# Fitting a minibinder to a bacterial tautomerase

The starting design is a 94-residue minibinder that lays a helix and a strand against its target, a tautomerase from Gammaproteobacteria.

Target: MPYVNIQITKGASKQQKAALVQDVTDSLARVLGKKPEHTHVVIQEIEEENWGFAGLLTDEWKKQQKE

Starting binder: DEEEEEEEEEIEEIARFLRRILRRLGFSEEDKQFVVEIFVNSARRLFKGRGGSPILSIKVEAERDPNDGSVISVTLLIVDENGFFIRIEIVFDD

Predicted starting complex, target first:
Amino acid sequence: MPYVNIQITKGASKQQKAALVQDVTDSLARVLGKKPEHTHVVIQEIEEENWGFAGLLTDEWKKQQKE
Amino acid sequence: DEEEEEEEEEIEEIARFLRRILRRLGFSEEDKQFVVEIFVNSARRLFKGRGGSPILSIKVEAERDPNDGSVISVTLLIVDENGFFIRIEIVFDD
């Protein structure tokens, strides 16, 4: 059962994701006393064509910002 | 360098703003500290080095137990000018 769910735009390296999982797990242990061996962190990368912002898919939104 | 300093200052400004929002929402000091730490770690890991873009928006939502109003979870949504998204859902207690 996940304690922390993270959705991000695709582009993070495995090393970045691994570091984040460690940071989140450490924070749960330090601040809330949660055991690291029981902590779940889920990272879901989202393609820009699957994420909408301001009424547009992200890849289309970026094209309009360059105008 | 100068760009790195600007990114860190922006992250800290957002963290202060986030603490104000969480205080308004009635979060305990421990829960505020936790939420702010998750944001800061996520921003430093995921925004830094991706162009250092200014933040366009921050949204904070809370889910509460209908019986006693306690916070079950909080969701943070952060979007930058490059269209980078980070959404963090934190589930309290179990």

The binder's second helix follows the target helix from Gln16 to Leu32. Its third strand pairs, backbone to backbone, with the target strand from Tyr3 to Thr9, while side chains from the binder's sheet reach target Trp51, Phe53 and Trp61. All structures and binding outcomes here are computed, not measured.

Each trial makes swaps in the current lead, the best binder so far. They carry forward only when the variant becomes the new lead.

## The helix end and the paired strand

What does Glu7→Leu + Glu30→Lys do? Binder Glu7 has no lasting target contact, and Glu30 only grazes target Val31.

Result: The predicted effect is neutral, so the lead stays. Leu7 finds no steady partner and Lys30 merely brushes target Val31 and Leu32, suggesting that both are peripheral.

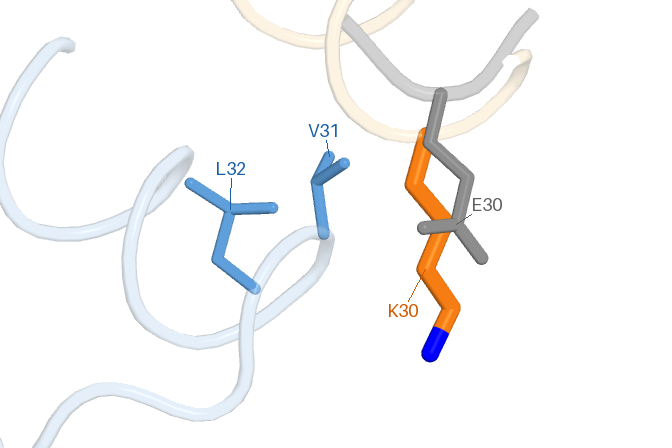
Glu30→Lys, with the old side chain gray, the new one orange, and target Val31 and Leu32 blue. These views use one predicted model apiece and draw its polar contacts as dashes; the text counts only contacts that most of the models share.

How does Phe34→Arg + Val79→Thr fare? Binder Phe34 rests against target Ser27, Leu28, Val31 and Leu32, and Val79 against target Phe53.

Result: The modelled interaction gets weaker, with no reliable placement of the binder. Both swaps bring polar groups to largely nonpolar patches, which may be the cost.

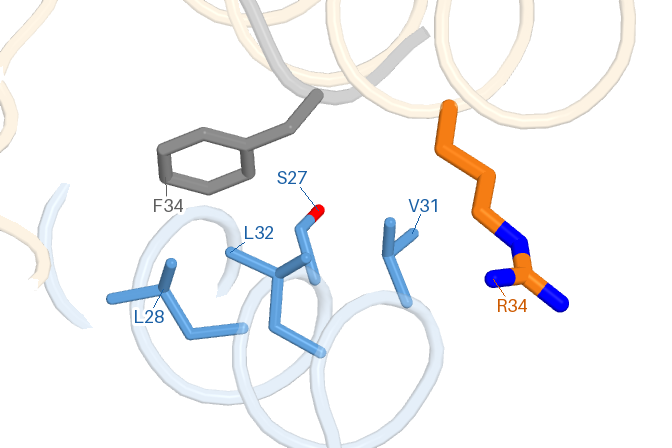
Phe34→Arg beside target Ser27, Leu28, Val31 and Leu32.

What follows from Glu81→Phe + Ile88→Gly? The binder's loop residue Glu81 skims target Trp61, while its strand residue Ile88 meets target Ile6.

Result: The predicted effect is negative, and the binder's position is uncertain. Glycine removes a side chain and frees the backbone, so it may unsettle the pairing strand.

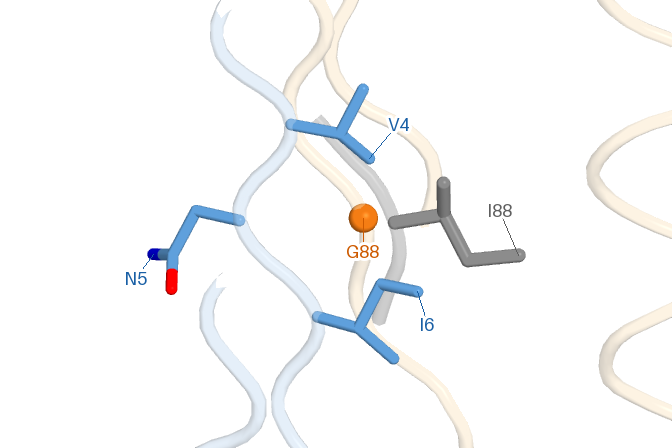
Ile88→Gly opposite target Val4, Asn5 and Ile6.

Binder Glu89 and Val91 form backbone hydrogen bonds with target Asn5 and Tyr3, respectively. What happens with Glu89→Ser + Val91→Trp?

Result: The modelled interaction holds about steady, and the lead is unchanged. Both backbone pairings survive. Trp91 adds packing against target Tyr3, perhaps offset by binder Leu56 and Val79 losing touch with target Phe53.

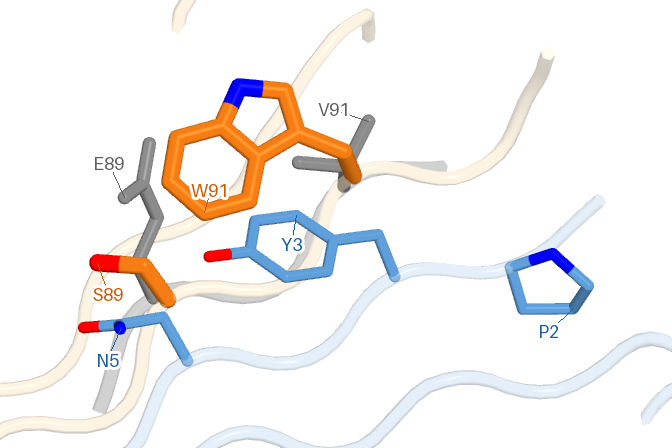
Glu89→Ser + Val91→Trp with target Pro2, Tyr3 and Asn5.

What about Phe84→Val + Glu89→Met? On the same binder strand, Phe84 hardly reaches target Thr9, and Glu89 pairs with target Asn5.

Result: The modelled interface improves, making this the current lead. Met89 keeps the pairing and lays its flexible side chain against target Asn5, a plausible gain, while Val84 remains marginal. Elsewhere, binder Phe85 gains target Trp61, though Phe34 loses target Val31 and Leu56 loses target Phe53. Either swap could be responsible.

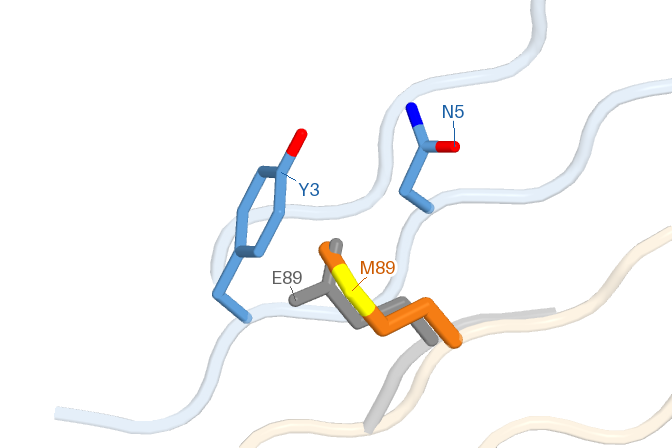
Glu89→Met next to target Tyr3 and Asn5.

## The middle of the helix

What does Asn41→Asp + Arg87→Trp bring? Binder Asn41 lies against target Asp23. On the binder's strand, Arg87 hydrogen-bonds to target Gln7 and contacts target Trp51.

Result: The modelled interface deteriorates sharply, leaving no dependable arrangement. Asp41 would probably repel target Asp23, and a bulky tryptophan may fit poorly where arginine sat.

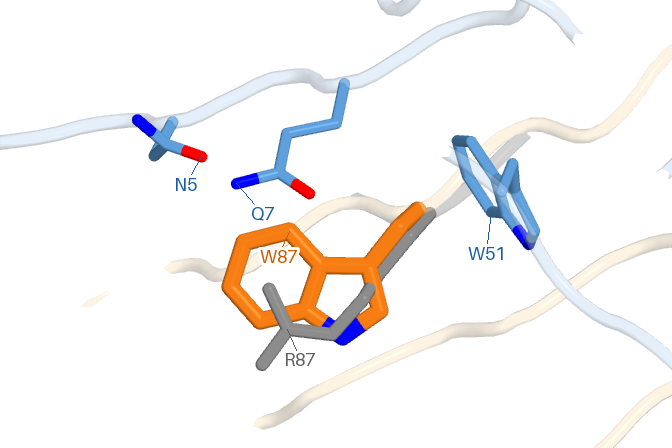
Arg87→Trp near target Asn5, Gln7 and Trp51.

How does Asn41→Arg + Val84→Phe compare with the lead? Binder Asn41 touches target Asp23, and Val84 lightly brushes target Thr9.

Result: The predicted effect is negative. Without a trustworthy structure, contacts cannot explain why. Arginine should suit a nearby aspartate, so suspicion falls tentatively on the restored phenylalanine.

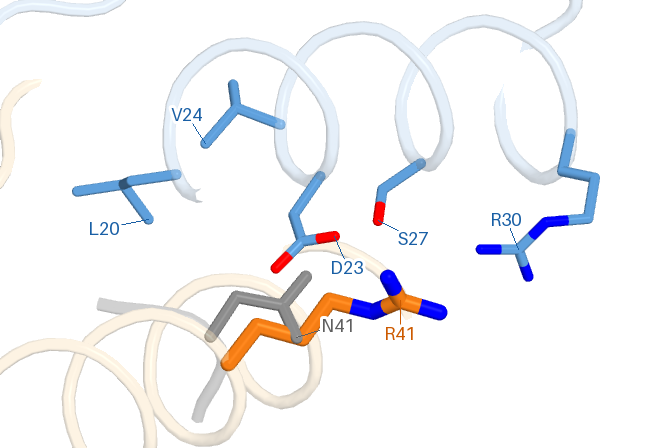
Asn41→Arg facing target Asp23, Ser27 and Arg30.

In the binder's helix, Ile38 sits on target Val24, and Lys48 just reaches target Gln16. What comes of Ile38→Tyr + Lys48→Arg?

Result: The modelled interaction gets much weaker, and no clear binding position emerges. Lysine to arginine is conservative, so the likelier problem is a large ring wedged between the helices.

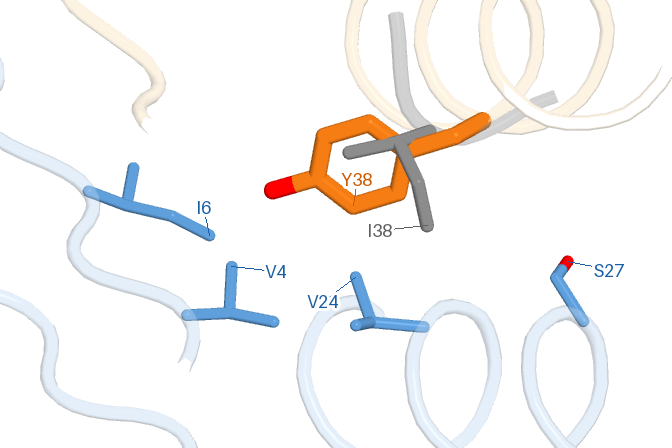
Ile38→Tyr with target Val4, Ile6, Val24 and Ser27.

What is the effect of Asn41→Arg + Val79→Ile? Binder Asn41 contacts target Asp23, and Val79, on the second strand, contacts target Phe53.

Result: The modelled interface is about as good as before, and neither swap is kept. Ile79 preserves its contact. Arg41 makes a salt bridge to target Asp23 and a hydrogen bond to target Ser27, but approaching the positive target Arg30 may cancel the benefit.

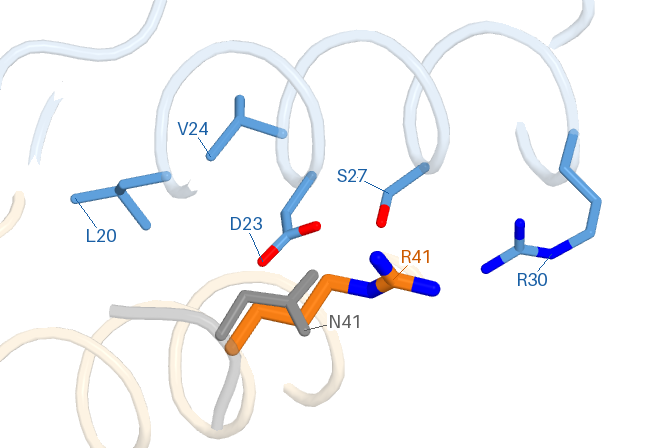
Asn41→Arg alongside target Leu20, Asp23, Val24, Ser27 and Arg30.

Where does Glu37→Pro + Ile88→Tyr take the design? Binder Glu37 hydrogen-bonds to target Ser27 and forms a salt bridge with target Arg30, while Ile88 leans on target Ile6.

Result: The modelled interface deteriorates, and the binder cannot be placed with confidence. Proline removes the charge and may kink the helix, while tyrosine could crowd the strand.

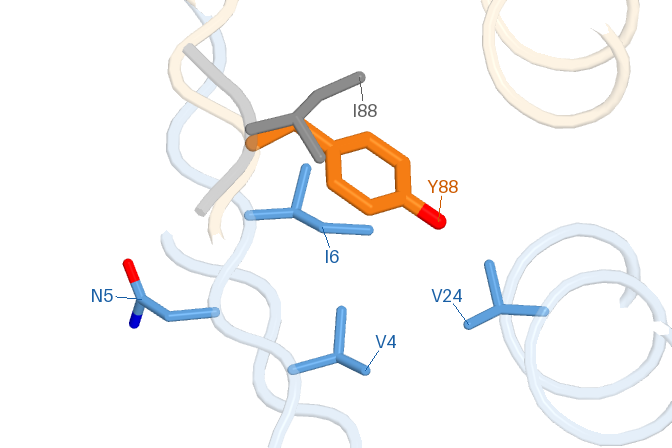
Ile88→Tyr among target Val4, Asn5, Ile6 and Val24.

What happens with Arg45→Leu + Val84→Tyr? Binder Arg45 has a backbone hydrogen bond with target Gln16, lies across target Ala19 and Leu20, and pairs its charge with target Asp23. Binder Val84 grazes target Thr9.

Result: The predicted effect is strongly negative, with no settled complex. Leucine cannot replace arginine's salt bridge, a likely loss, although a ring at position 84 may also contribute.

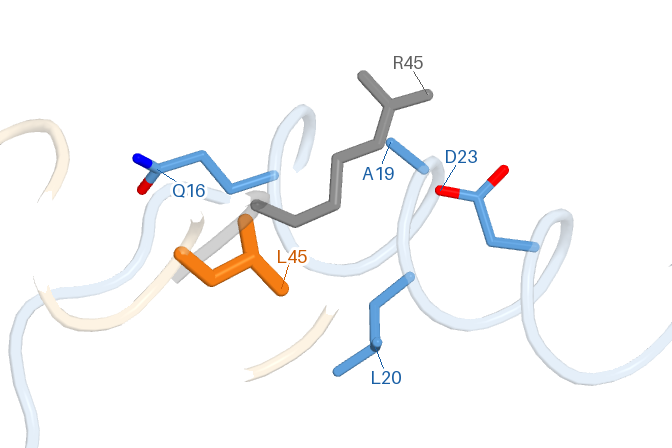
Arg45→Leu beside target Gln16, Ala19, Leu20 and Asp23.

In the current lead, Ser42 only skims target Leu20, and the loop residue Asp68 has no regular target partner. What does Ser42→Val + Asp68→Thr do?

Result: The modelled interaction gets stronger, and both swaps carry forward. Val42 nestles against target Leu20, while Thr68 stays out of steady contact. Matching one nonpolar side chain with another is the likelier explanation, though it is not tested alone.

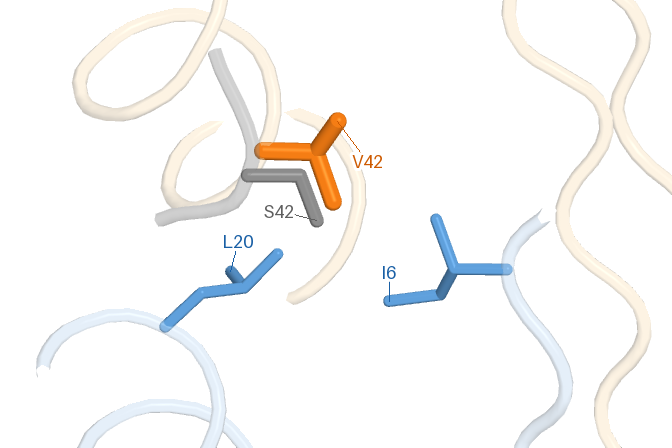
Ser42→Val near target Ile6 and Leu20.

## The strand beside the aromatic cluster

How does Glu37→Tyr + Phe85→Tyr turn out? Binder Glu37 bonds to target Ser27 and Arg30. Binder Phe85 pairs with target Thr9 and sets its ring among target Trp51, Phe53, Thr58 and Trp61.

Result: The modelled interface deteriorates greatly, and its geometry is unresolved. An added hydroxyl may be hard to bury in this cluster, and Tyr37 cannot keep the salt bridge.

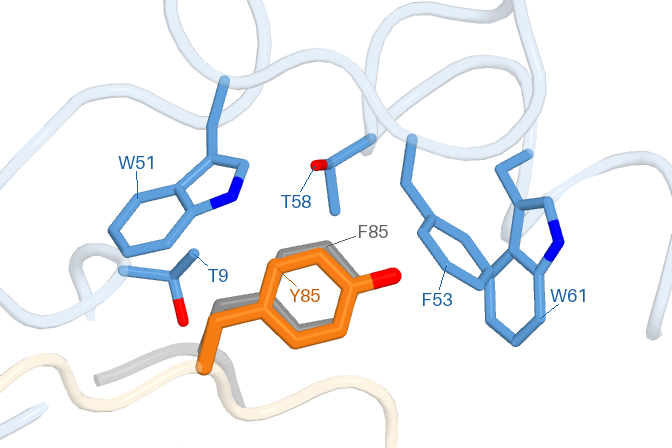
Phe85→Tyr amid target Thr9, Trp51, Phe53, Thr58 and Trp61.

What about Glu81→His + Arg87→Met? Binder Glu81 brushes target Trp61 and Gln65, and Arg87 pairs its backbone with target Gln7.

Result: The predicted effect is negative. His81 remains peripheral, and Met87 keeps the pairing while meeting target Trp51. Binder Val79 loses target Phe53, but the contacts offer no clear explanation.

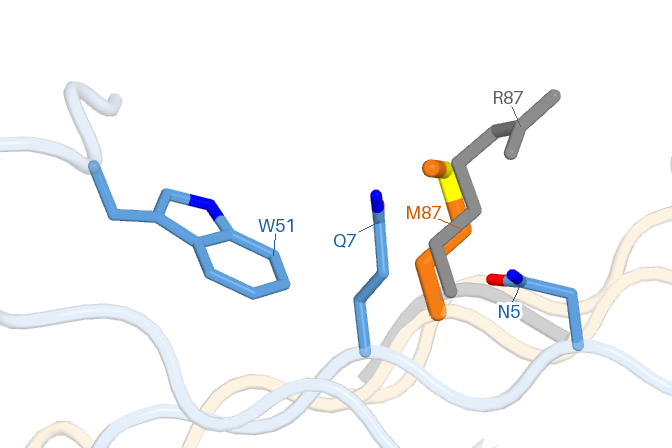
Arg87→Met with target Asn5, Gln7 and Trp51.

What follows from Gly83→Glu + Phe85→Asp? Both binder residues make backbone hydrogen bonds with target Thr9, and Phe85 also occupies the target's aromatic cluster.

Result: The modelled interaction becomes far weaker, without a credible docking position. Aspartate would put a charge where a ring was buried, and glutamate may not tolerate glycine's backbone shape.

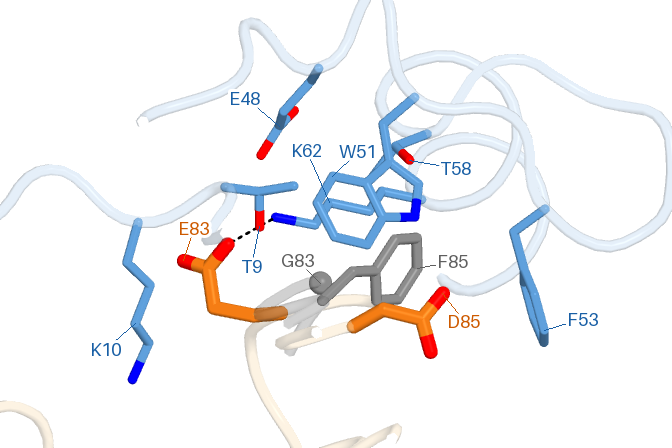
Gly83→Glu + Phe85→Asp near target Thr9, Glu48, Trp51 and Phe53.

## The helix face and the strand's far end

Binder Phe34 now touches target Ser27, Leu28 and Leu32, and the binder's terminal Asp94 forms a salt bridge with target Lys34. What does Phe34→Ala + Asp94→Asn bring?

Result: The predicted effect is positive, and this variant becomes the current lead. Ala34 fits against target Val31 and Leu32, binder Ile38 gains target Leu28, and Asn94 has no lasting contact. The smaller alanine may let the helices settle together, outweighing the lost salt bridge.

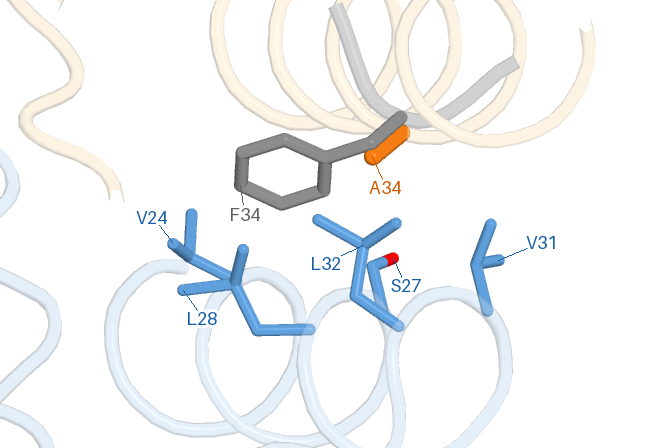
Phe34→Ala facing target Ser27, Leu28, Val31 and Leu32.

How does Ile38→Arg + Leu56→Phe fare? Binder Ile38 rests on target Val24 and Leu28, and Leu56, in the first strand, on target Trp61.

Result: The modelled interface deteriorates severely, leaving the binder's placement in doubt. A long, charged side chain probably suits this nonpolar site poorly, though Phe56 may share the blame.

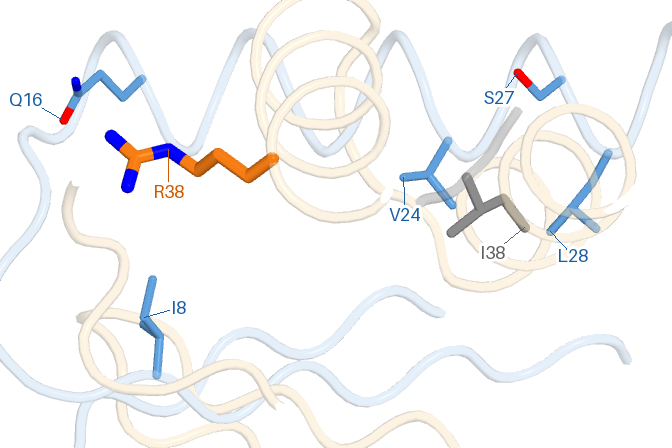
Ile38→Arg, overlaid on the earlier design's pose, with target Val24, Ser27 and Leu28.

What comes of Ile88→Asp + Val91→Gln? Binder Ile88 now only grazes target Val4, Asn5 and Ile6, while Val91 pairs with and lies against target Tyr3.

Result: The predicted effect is strongly negative. The contacts are essentially unchanged and do not account for it. One possibility is the cost of holding a charge near target Val4 and Ile6; aspartate is also a poor strand former.

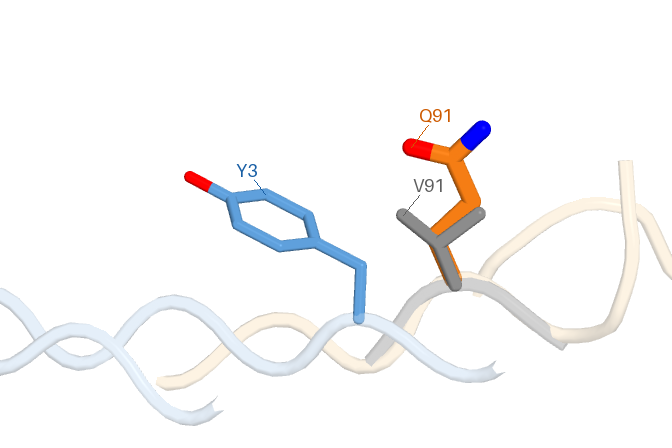
Val91→Gln beside target Tyr3.

What happens with Asp31→Leu + Asn41→Arg? In the binder's helix, Asp31 scarcely reaches target Leu32, while Asn41 contacts target Asp23 and hydrogen-bonds to target Ser27.

Result: The modelled interaction gets stronger, and both swaps are kept. Leu31 and binder Glu30 now press against target Leu32. Arg41 keeps the hydrogen bond and forms salt bridges with target Asp23 and Asp26, although it nears target Arg30 and binder Glu37 nears target Asp26. Arg41 brought no gain in earlier pairings, so the leucine, the extra salt bridge or the altered lead may make the difference.

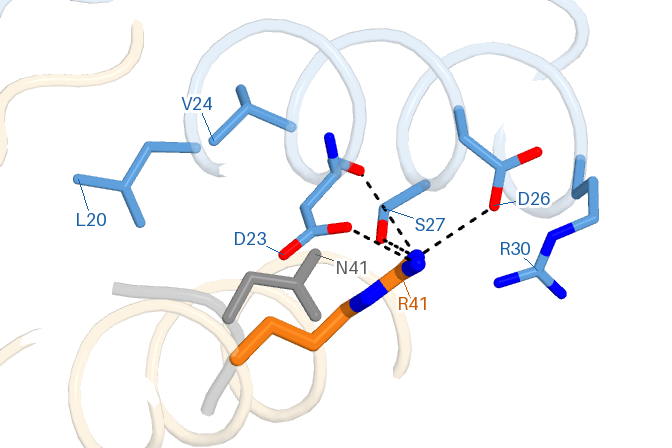
Asn41→Arg with target Asp23, Asp26, Ser27 and Arg30.

## The whole interface

That trial gives the best design, whose modelled interaction is far stronger than the starting one and whose interface is confidently predicted. It carries Asp31→Leu + Phe34→Ala + Asn41→Arg + Ser42→Val + Asp68→Thr + Phe84→Val + Glu89→Met + Asp94→Asn.

Final binder: DEEEEEEEEEIEEIARFLRRILRRLGFSEELKQAVVEIFVRVARRLFKGRGGSPILSIKVEAERDPNTGSVISVTLLIVDENGVFIRIMIVFDN

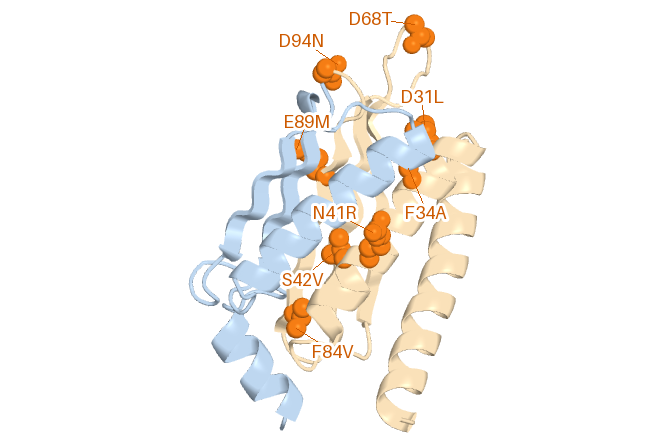
The final complex, with the target pale blue, the binder pale orange, and side chains that differ from the start as orange spheres.

Because swaps came in pairs, preferences at single positions remain inferences. Along the binder's helix, the predictions favor small or medium nonpolar side chains: Leu31, Ala34, Ile38 and Val42 cover the target's stripe of Leu32, Val31, Leu28, Val24 and Leu20. Beside that stripe they favor complementary charges, with binder Glu37 facing target Arg30, Arg45 facing target Asp23 and, less certainly, Arg41 reaching target Asp23 and Asp26.

Along the binder's strand, they favor intact backbone pairing, Phe85 in the target's aromatic cluster, and the combination of Val84, Arg87, Ile88 and Met89. They disfavor charge at binder positions 34, 38, 85 and 88, an acid at 41, tyrosine at 38, 85 or 88, and new prolines or glycines that could disturb the contacting helix or strand.